The target is a response regulator transcription factor from Sphingomonadales, possibly a single domain of it: MVPAHDQQAAQSYYVYVVDDDRDVRRSLSFMLGTSDTRSHPFGSGADFLDALPDLIPGCVLLDLKMPRMDGFQVMAELGRRNVDWPVIVMTGYGEVPTAVRAMKQGAVDFIEKPFSEEALLGCLSTAFALLDERETASRRRRAARERVDQLTARETEVLEGLLAGESNKQLAERLGISLRTVEMHRGNMMDRLAVANLAEALTLALEAGMTAATPDRVA

The starting design is a minibinder of 94 residues: MAERSTVVDAKEFRERFREFAGLEPGKPERFELDPGVFVELELWPPEEAARVDPEQVARWGDADQFVHIRVRSDDAELLRKAGEAARAFARSLQ

Here is the predicted structure of the unmutated complex.
Amino acid sequence: MVPAHDQQAAQSYYVYVVDDDRDVRRSLSFMLGTSDTRSHPFGSGADFLDALPDLIPGCVLLDLKMPRMDGFQVMAELGRRNVDWPVIVMTGYGEVPTAVRAMKQGAVDFIEKPFSEEALLGCLSTAFALLDERETASRRRRAARERVDQLTARETEVLEGLLAGESNKQLAERLGISLRTVEMHRGNMMDRLAVANLAEALTLALEAGMTAATPDRVA
Amino acid sequence: MAERSTVVDAKEFRERFREFAGLEPGKPERFELDPGVFVELELWPPEEAARVDPEQVARWGDADQFVHIRVRSDDAELLRKAGEAARAFARSLQ
């Protein structure tokens, strides 16, 4: 079982090795472990997917040719589950067209077996940087969402309108409240978000994934 | 074929390497790490492990078993790199 707990902010990511070949799994596990890279081997795509809900984010080294469930099926299932972990496909000799197909289906890189430690760690370095970028963006979005979710309904409506480019006067008219009341909600919003100016509020709203207000337009 | 070896606490080794969690006494595990680089893992009692690295054995005074990591290759540069990596790994465990 891969550890379920994330220890620190500057944590190391796992490499999930999915390959039905025992010798490949043992070689990779040892190579990665002695290079200070944690890994967890899986003997089949099905075993990997069954464990997936309990795994922490990591990079996936994925063999394309496996019995019963091949690497393309594993990639398709990751997509269906909205898992965007970097996938590096492992290919056999002379299978470049198959690797290109995997890249078109979302793999971030491929590596041809047999491969050197240097080649593997190079591919992983790039994949880890991508994973870290994705996880950082996800954390920022969640934090922004939590802050925006603390707004009152009226404060939220004001922020949505400002995100759509509405003036205070336009907001007042659309919401059916006085200009002074809009200004009050705007001030309270700024205070509750702990932001210094409108630009910061709008940036936070965008990070949270907030949708700009849609003008009430009749077809 | 020349070789390099080191020893590491078996409990920590198994916890770090899930693929080798099933390592058993008397059943060495062998695999090719890179083309031309071979690894053998074997469980050793402390007295045998001490012949390779008595400081490692002393560091893990509670250990009943050690993993002997043997790296072999006919290529001196590959042997040096893989052997140094194995030794650095063994010394990095807490």
């Amino acid at each position: 079982m891969v550890p379920a707990h994330d220890q620190q902010a500057a944590q190391s990511y796992y490499v999930y090795v999915v390959d039905d070949d025992r010798d490949v799994r043992r070689s990779l596990s040892f190579m990665l472990g002695t290079s200070d890279t944690r890994s967890h081997p899986f003997g089949s795509g099905a075993d990997f997917l069954d464990a997936l809900p309990d795994l922490i984010p990591g990079c996936v080294l994925l063999d394309l040719k496996m019995p019963r469930m091949d690497g393309f099926q594993v990639m398709a299932e990751l997509g269906r589950r909205n898992v965007d972990w970097p996938v590096i496909v492992m290919t056999g000799y002379g299978e470049v067209p198959t690797a290109v197909r995997a890249m078109k289906q979302g793999a971030v890189d491929f590596i041809e077996k047999p491969f050197s430690e240097e080649a593997l760690l190079g591919c992983l370095s790039t994949a880890f940087a991508l994973l870290d970028e994705r996880e950082t963006a996800s954390r920022r979005r969640r934090a922004a969402r939590e802050r925006v979710d603390q707004l009152t309904a009226r404060e939220t409506e004001v922020l949505e309108g400002l995100l759509a480019g509405e003036s205070n006067k336009q907001l007042a008219e659309r919401l059916g409240i006085s200009l002074r009341t809009v200004e009050m909600h705007r001030g309270n919003m700024m205070d509750r978000l702990a932001v210094a100016n409108l630009a910061e509020a709008l940036t936070l709203a965008l990070e949270a994934g907030m949708t700009a207000a849609t003008p009430d337009r009749v077809a | 074929m020349a070789e390099r070896s080191t020893v590491v606490d078996a409990k920590e080794f198994r916890e770090r390497f899930r693929e080798f969690a099933g390592l058993e006494p008397g059943k060495p595990e062998r695999f090719e790490l890179d083309p031309g680089v071979f690894v053998e893992l074997e469980l050793w009692p402390p007295e045998e492990a001490a012949r390779v690295d008595p400081e490692q054995v002393a560091r893990w005074g509670d250990a009943d078993q050690f993993v002997h990591i043997r790296v072999r290759s006919d290529d001196a540069e590959l042997l040096r790199k893989a052997g140094e990596a194995a030794r650095a790994f063994a010394r990095s465990l807490q």

The site centres on a helical stretch of the target, from Arg22 to Ser35. One end is basic, with Arg22, Arg25 and Arg26, while the middle offers the hydrophobic side chains of Phe30 and Met31 among small residues such as Ser27, Ser29, Gly33 and Thr34. The target segment from Pro114 to Glu117 lies to one side. The starting binder meets this surface mainly with the loop after its first helix and with its second strand. All structures here are predictions, and every verdict on binding is calculated from their interfaces, with nothing measured.

The first variant, F20V, is predicted to destabilize the complex relative to the starting design. Phe20 sits in the binder's loop and lies against target Arg26 and Phe30. With valine there, the binder cannot be placed reliably, so there are no new contacts to read. A short, branched side chain probably cannot span the space that the ring fills.

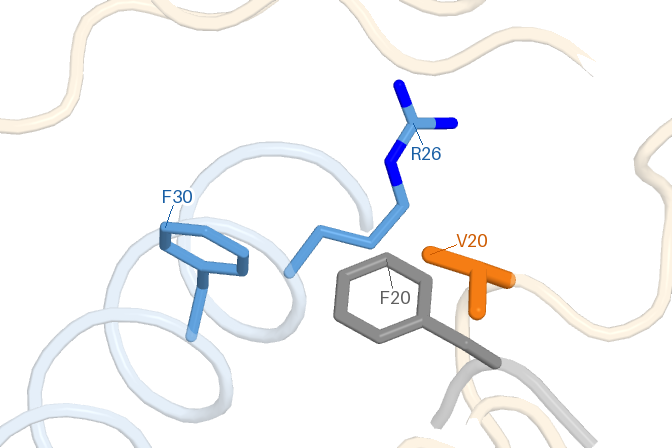
F20V beside target Arg26 and Phe30, with the old side chain in gray, the new one in orange and target residues in blue. Here and below, any dashes link polar atoms that lie close in one sampled model; the description keeps to bonds found in a majority of the models.

V39K, in the third strand, leaves computed binding about where it was. Binder Val39 rests on target Phe30, and lysine does too, presumably through the hydrocarbon part of its side chain. Nearby contacts shift both ways: binder Leu33 reaches target Phe115, for example, while binder Phe31 comes away from target Arg26. The starting design remains the current lead.

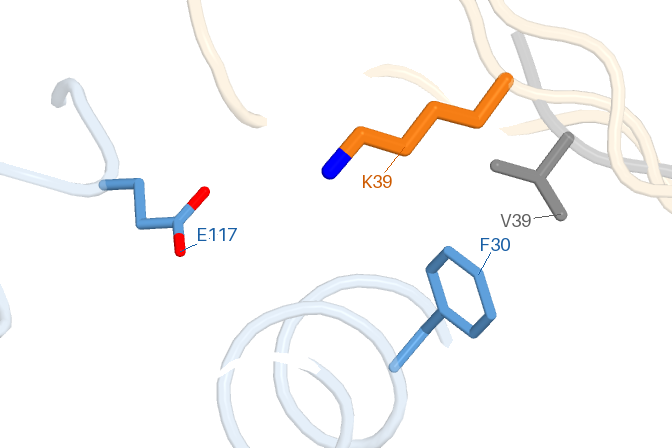
V39K, shown with target Phe30 and Glu117.

The variant combining F20Y and F31Y scores far below the current lead. Both binder phenylalanines contact target Arg26 and Phe30, and Phe31, on the second strand, also touches target Ser27. The tyrosine version has no dependable docking position. The added hydroxyls may be hard to accommodate in snug packing, but the damage cannot be assigned to either substitution alone.

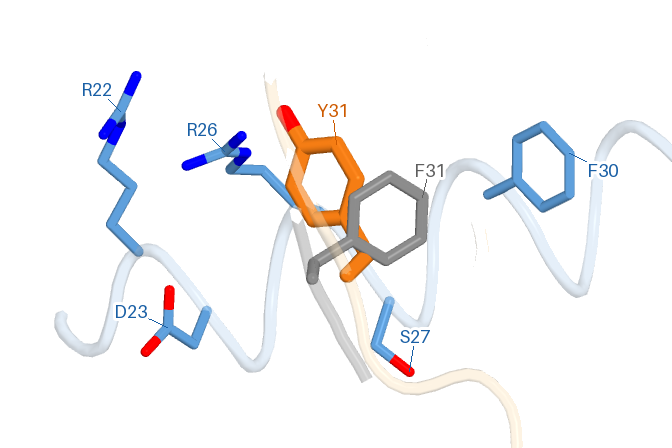
F31Y, with the variant superimposed on the earlier design's pose, among target Arg22, Asp23, Arg26, Ser27 and Phe30.

With F17Y, computed binding goes down. In the binder's loop, Phe17 covers target Ser29, Phe30 and Gly33, where the glycine's lack of a side chain allows a close approach to the helix. The tyrosine variant's placement is uncertain, so one can only infer that this patch disfavors a longer ring with a polar tip.

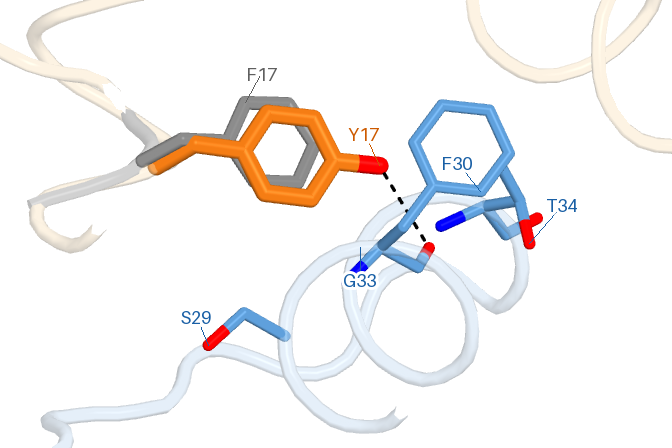
F17Y next to target Ser29, Phe30, Gly33 and Thr34.

A85Q, on the binder's fourth helix, is predicted to stabilize the complex. Alanine only grazes target Thr34, whereas glutamine packs against it and forms hydrogen bonds with target Thr34, Ser35 and Glu117. The longer side chain appears to bridge a gap, bringing an amide that can both donate and accept hydrogen bonds to the polar rim of the site. This variant becomes the current lead.

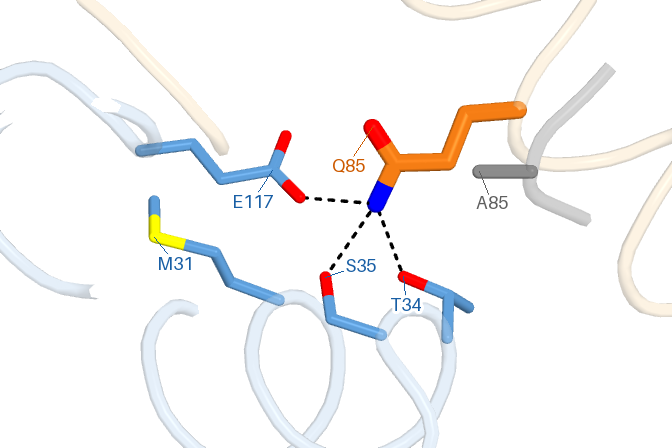
A85Q with target Met31, Thr34, Ser35 and Glu117.

F31E underperforms the new lead by a wide margin in silico. It removes the binder ring that lies across target Arg26, Ser27 and Phe30, and no well-defined complex emerges. Glutamate might look like a partner for the arginine, but any attraction is probably outweighed by lost packing and the cost of stripping water from a charge.

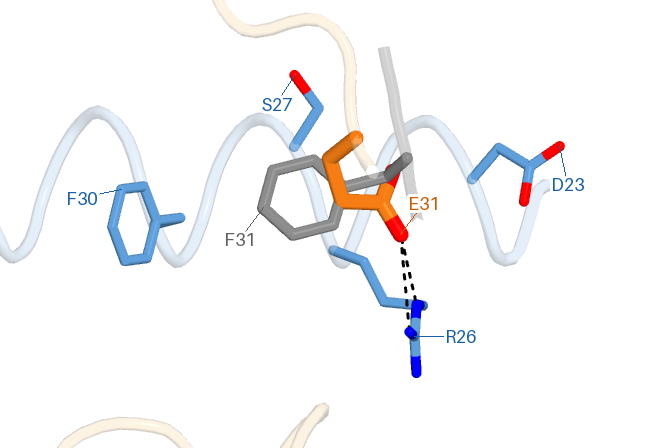
F31E in the vicinity of target Asp23, Arg26, Ser27 and Phe30.

W44L and A82Y together score above the current lead. Binder position 44, on the third strand, has no consistent contact with the target as either tryptophan or leucine. On the fourth helix, Ala82 also has none, but Tyr82 leans on target Glu117, and binder Lys81 gains a salt bridge to the same glutamate. These contacts offer a plausible explanation, although Leu44 could act through the binder's fold and neither substitution is tested alone. Both are carried forward.

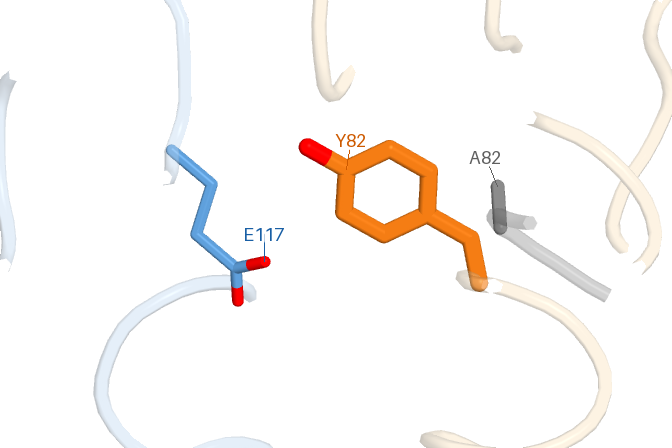
A82Y and target Glu117.

Q85R is predicted to be tolerated, with no clear gain or loss. Like the binder's glutamine, arginine packs against target Thr34 and hydrogen bonds to Ser35. It gives up the hydrogen bond to Thr34 and engages target Glu117 through a salt bridge instead of a neutral hydrogen bond. The trade seems to be even, and the lead keeps Gln85.

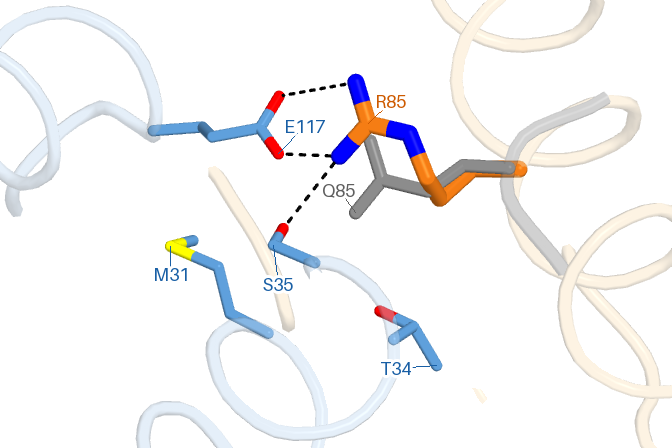
Q85R alongside target Met31, Thr34, Ser35 and Glu117.

Computed binding drops sharply with F31N. Where the binder's phenylalanine meets target Arg26, Ser27 and Phe30, asparagine leaves the prediction without a trustworthy arrangement of the two proteins. Asparagine is neutral, so charge is unlikely to be the whole problem with glutamate at this position. Both replace a broad nonpolar surface with a smaller polar one.

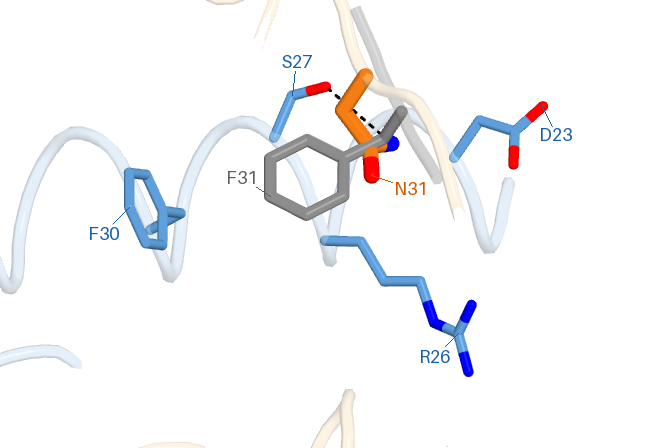
F31N, drawn with target Asp23, Arg26, Ser27 and Phe30.

E29R, on the second strand, is predicted to be severely damaging. Binder Glu29 forms salt bridges with target Arg22 and Arg26. Arginine still lies against Arg26, but the bridges are gone and a positive charge now sits beside another. Turning attraction into repulsion at the basic end of the site would account for the size of the loss.

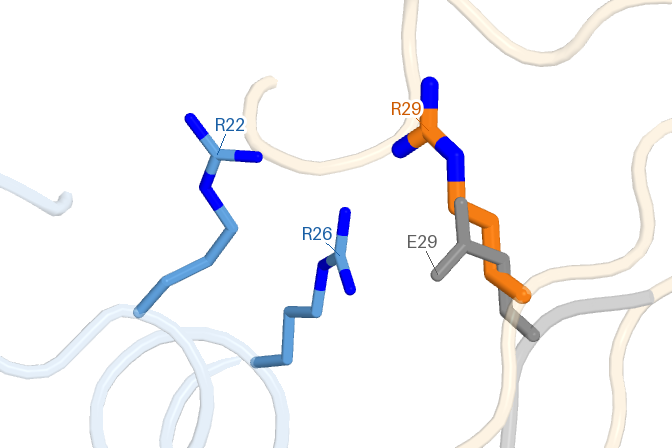
E29R opposite target Arg22 and Arg26.

F17I outperforms the current lead in silico. Isoleucine covers the same target residues as phenylalanine, namely Ser29, Phe30 and Gly33. Around it, binder Glu19 gains contact with target Ser29, and binder Phe89 with target Gly33. Taken with the tyrosine result, this suggests that the patch suits a compact hydrophobic side chain, which may let its neighbors settle closer to the helix. Ile17 joins the lead.

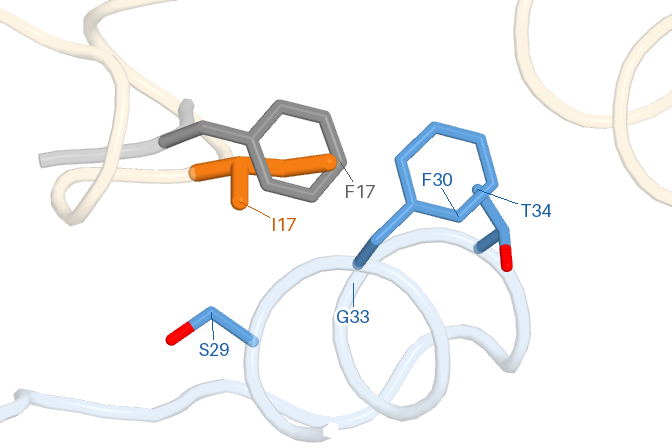
F17I against target Ser29, Phe30, Gly33 and Thr34.

The L33M variant scores about level with the current lead. On the binder's second strand, either side chain nestles against target Phe30 and Met31, and the backbone hydrogen bond to target Ser27 persists. Binder Asp34 picks up a hydrogen bond to the backbone of target Glu117, with no evident benefit. Hydrophobic residues of similar size seem to serve equally here, and Leu33 stays.

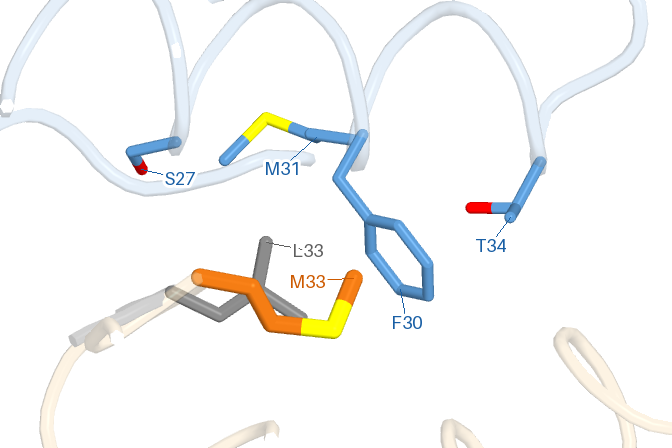
L33M among target Ser27, Phe30, Met31 and Thr34.

E29Y is predicted to destabilize the complex. The binder's tyrosine rests on target Arg26 but cannot replace the salt bridges that glutamate makes with Arg22 and Arg26. The loss is smaller than with arginine, which fits an electrostatic reading of this position: negative is favored, neutral costs something, and positive costs most.

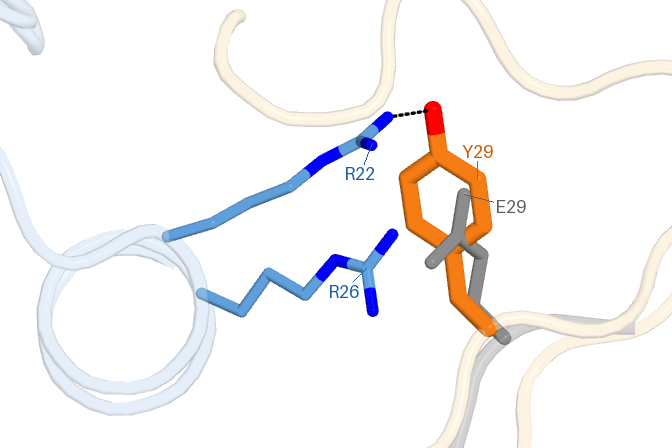
E29Y near target Arg22 and Arg26.

Computed binding goes up with D34V. Binder Asp34, on the second strand, only brushes target Phe115, Ser116 and Glu117, and valine makes similarly light contact with target Met31 and Phe115. Binder Leu33 now packs against target Ser27, while the backbone hydrogen bonds from binder Glu32 and Leu33 to that serine are lost. These contacts do not readily explain the gain, though removing a negative charge near target Glu117 may help. Val34 is carried forward.

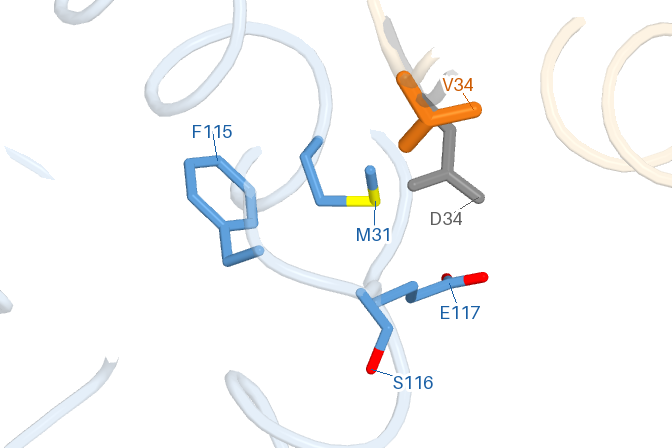
D34V with target Met31, Phe115, Ser116 and Glu117.

F31I scores below the current lead. Isoleucine keeps the phenylalanine's contacts with target Arg26 and Phe30 but no longer reaches Ser27. Binder Leu33 also loses its packing against that serine, although binder Glu32 recovers its backbone hydrogen bond. Hydrophobic character alone appears insufficient here, probably because isoleucine lacks the ring's reach and flat face.

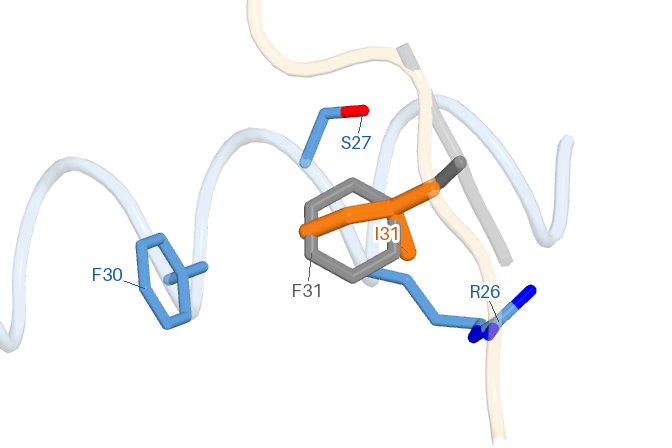
F31I beside target Arg26, Ser27 and Phe30.

F31Q underperforms the current lead in silico. Glutamine lies along target Arg26 and hydrogen bonds both to it and to the backbone of target Asp23, but it gives up the ring's contacts with target Ser27 and Phe30. Among other shifts, binder Phe20 also parts from target Phe30. The new hydrogen bonds may explain why the loss is milder than with asparagine or glutamate, though those were made on earlier leads. Even so, polar contacts do not seem to repay the missing packing.

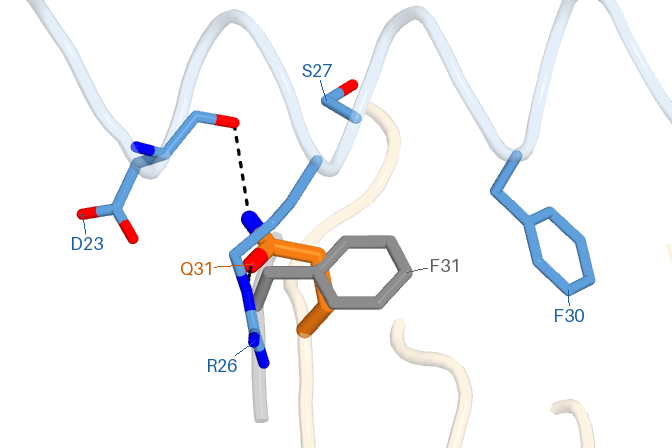
F31Q, shown with target Asp23, Arg26, Ser27 and Phe30.

The best design of the series carries F17I, D34V, W44L, A82Y and A85Q, scores far above the starting design, and has a confidently predicted interface. Its sequence is: MAERSTVVDAKEFRERIREFAGLEPGKPERFELVPGVFVELELLPPEEAARVDPEQVARWGDADQFVHIRVRSDDAELLRKYGEQARAFARSLQ

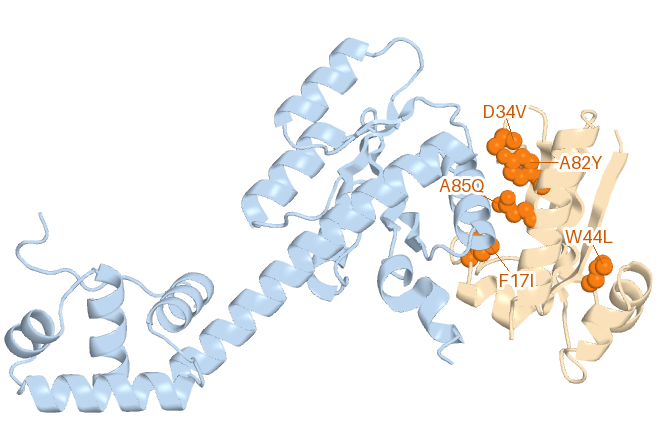
The whole final complex, with the target in pale blue, the binder in pale orange and the side chains that differ from the start as orange spheres.

The predictions favor a binder that surrounds target Phe30 with nonpolar side chains, here Phe13, Ile17, Phe20, Phe31, Leu33, Val39 and Ile69. Phenylalanine is preferred at binder positions 20 and 31, where each ring contacts both Arg26 and Phe30 of the target. The evidence is fullest at 31, where every replacement tried lowers computed binding. Binder position 17, over target Gly33, does best with the more compact isoleucine. There is some freedom at binder position 33, which accepts methionine, and at 39, which accepts lysine.

Around that core, the predictions favor matching the target's charged and polar groups. Binder position 29 is best as an acid facing target Arg22 and Arg26, and the modelled complex also pairs binder Glu19 with target Arg22 and Arg25, and binder Arg16 with target Asp36. A long polar side chain at binder position 85, glutamine or arginine, reaches target Thr34, Ser35 and Glu117. Binder Tyr82 and Lys81 also engage that glutamate, although the tyrosine's predicted benefit is seen only together with Leu44. Nearby, valine is favored over aspartate at binder position 34. The changes to avoid in the binder, on these predictions, are removing or reversing the charge at 29, shrinking 20 to valine, placing tyrosine at 17 or at 20 and 31 together, and giving up the ring at 31, especially for glutamate or asparagine.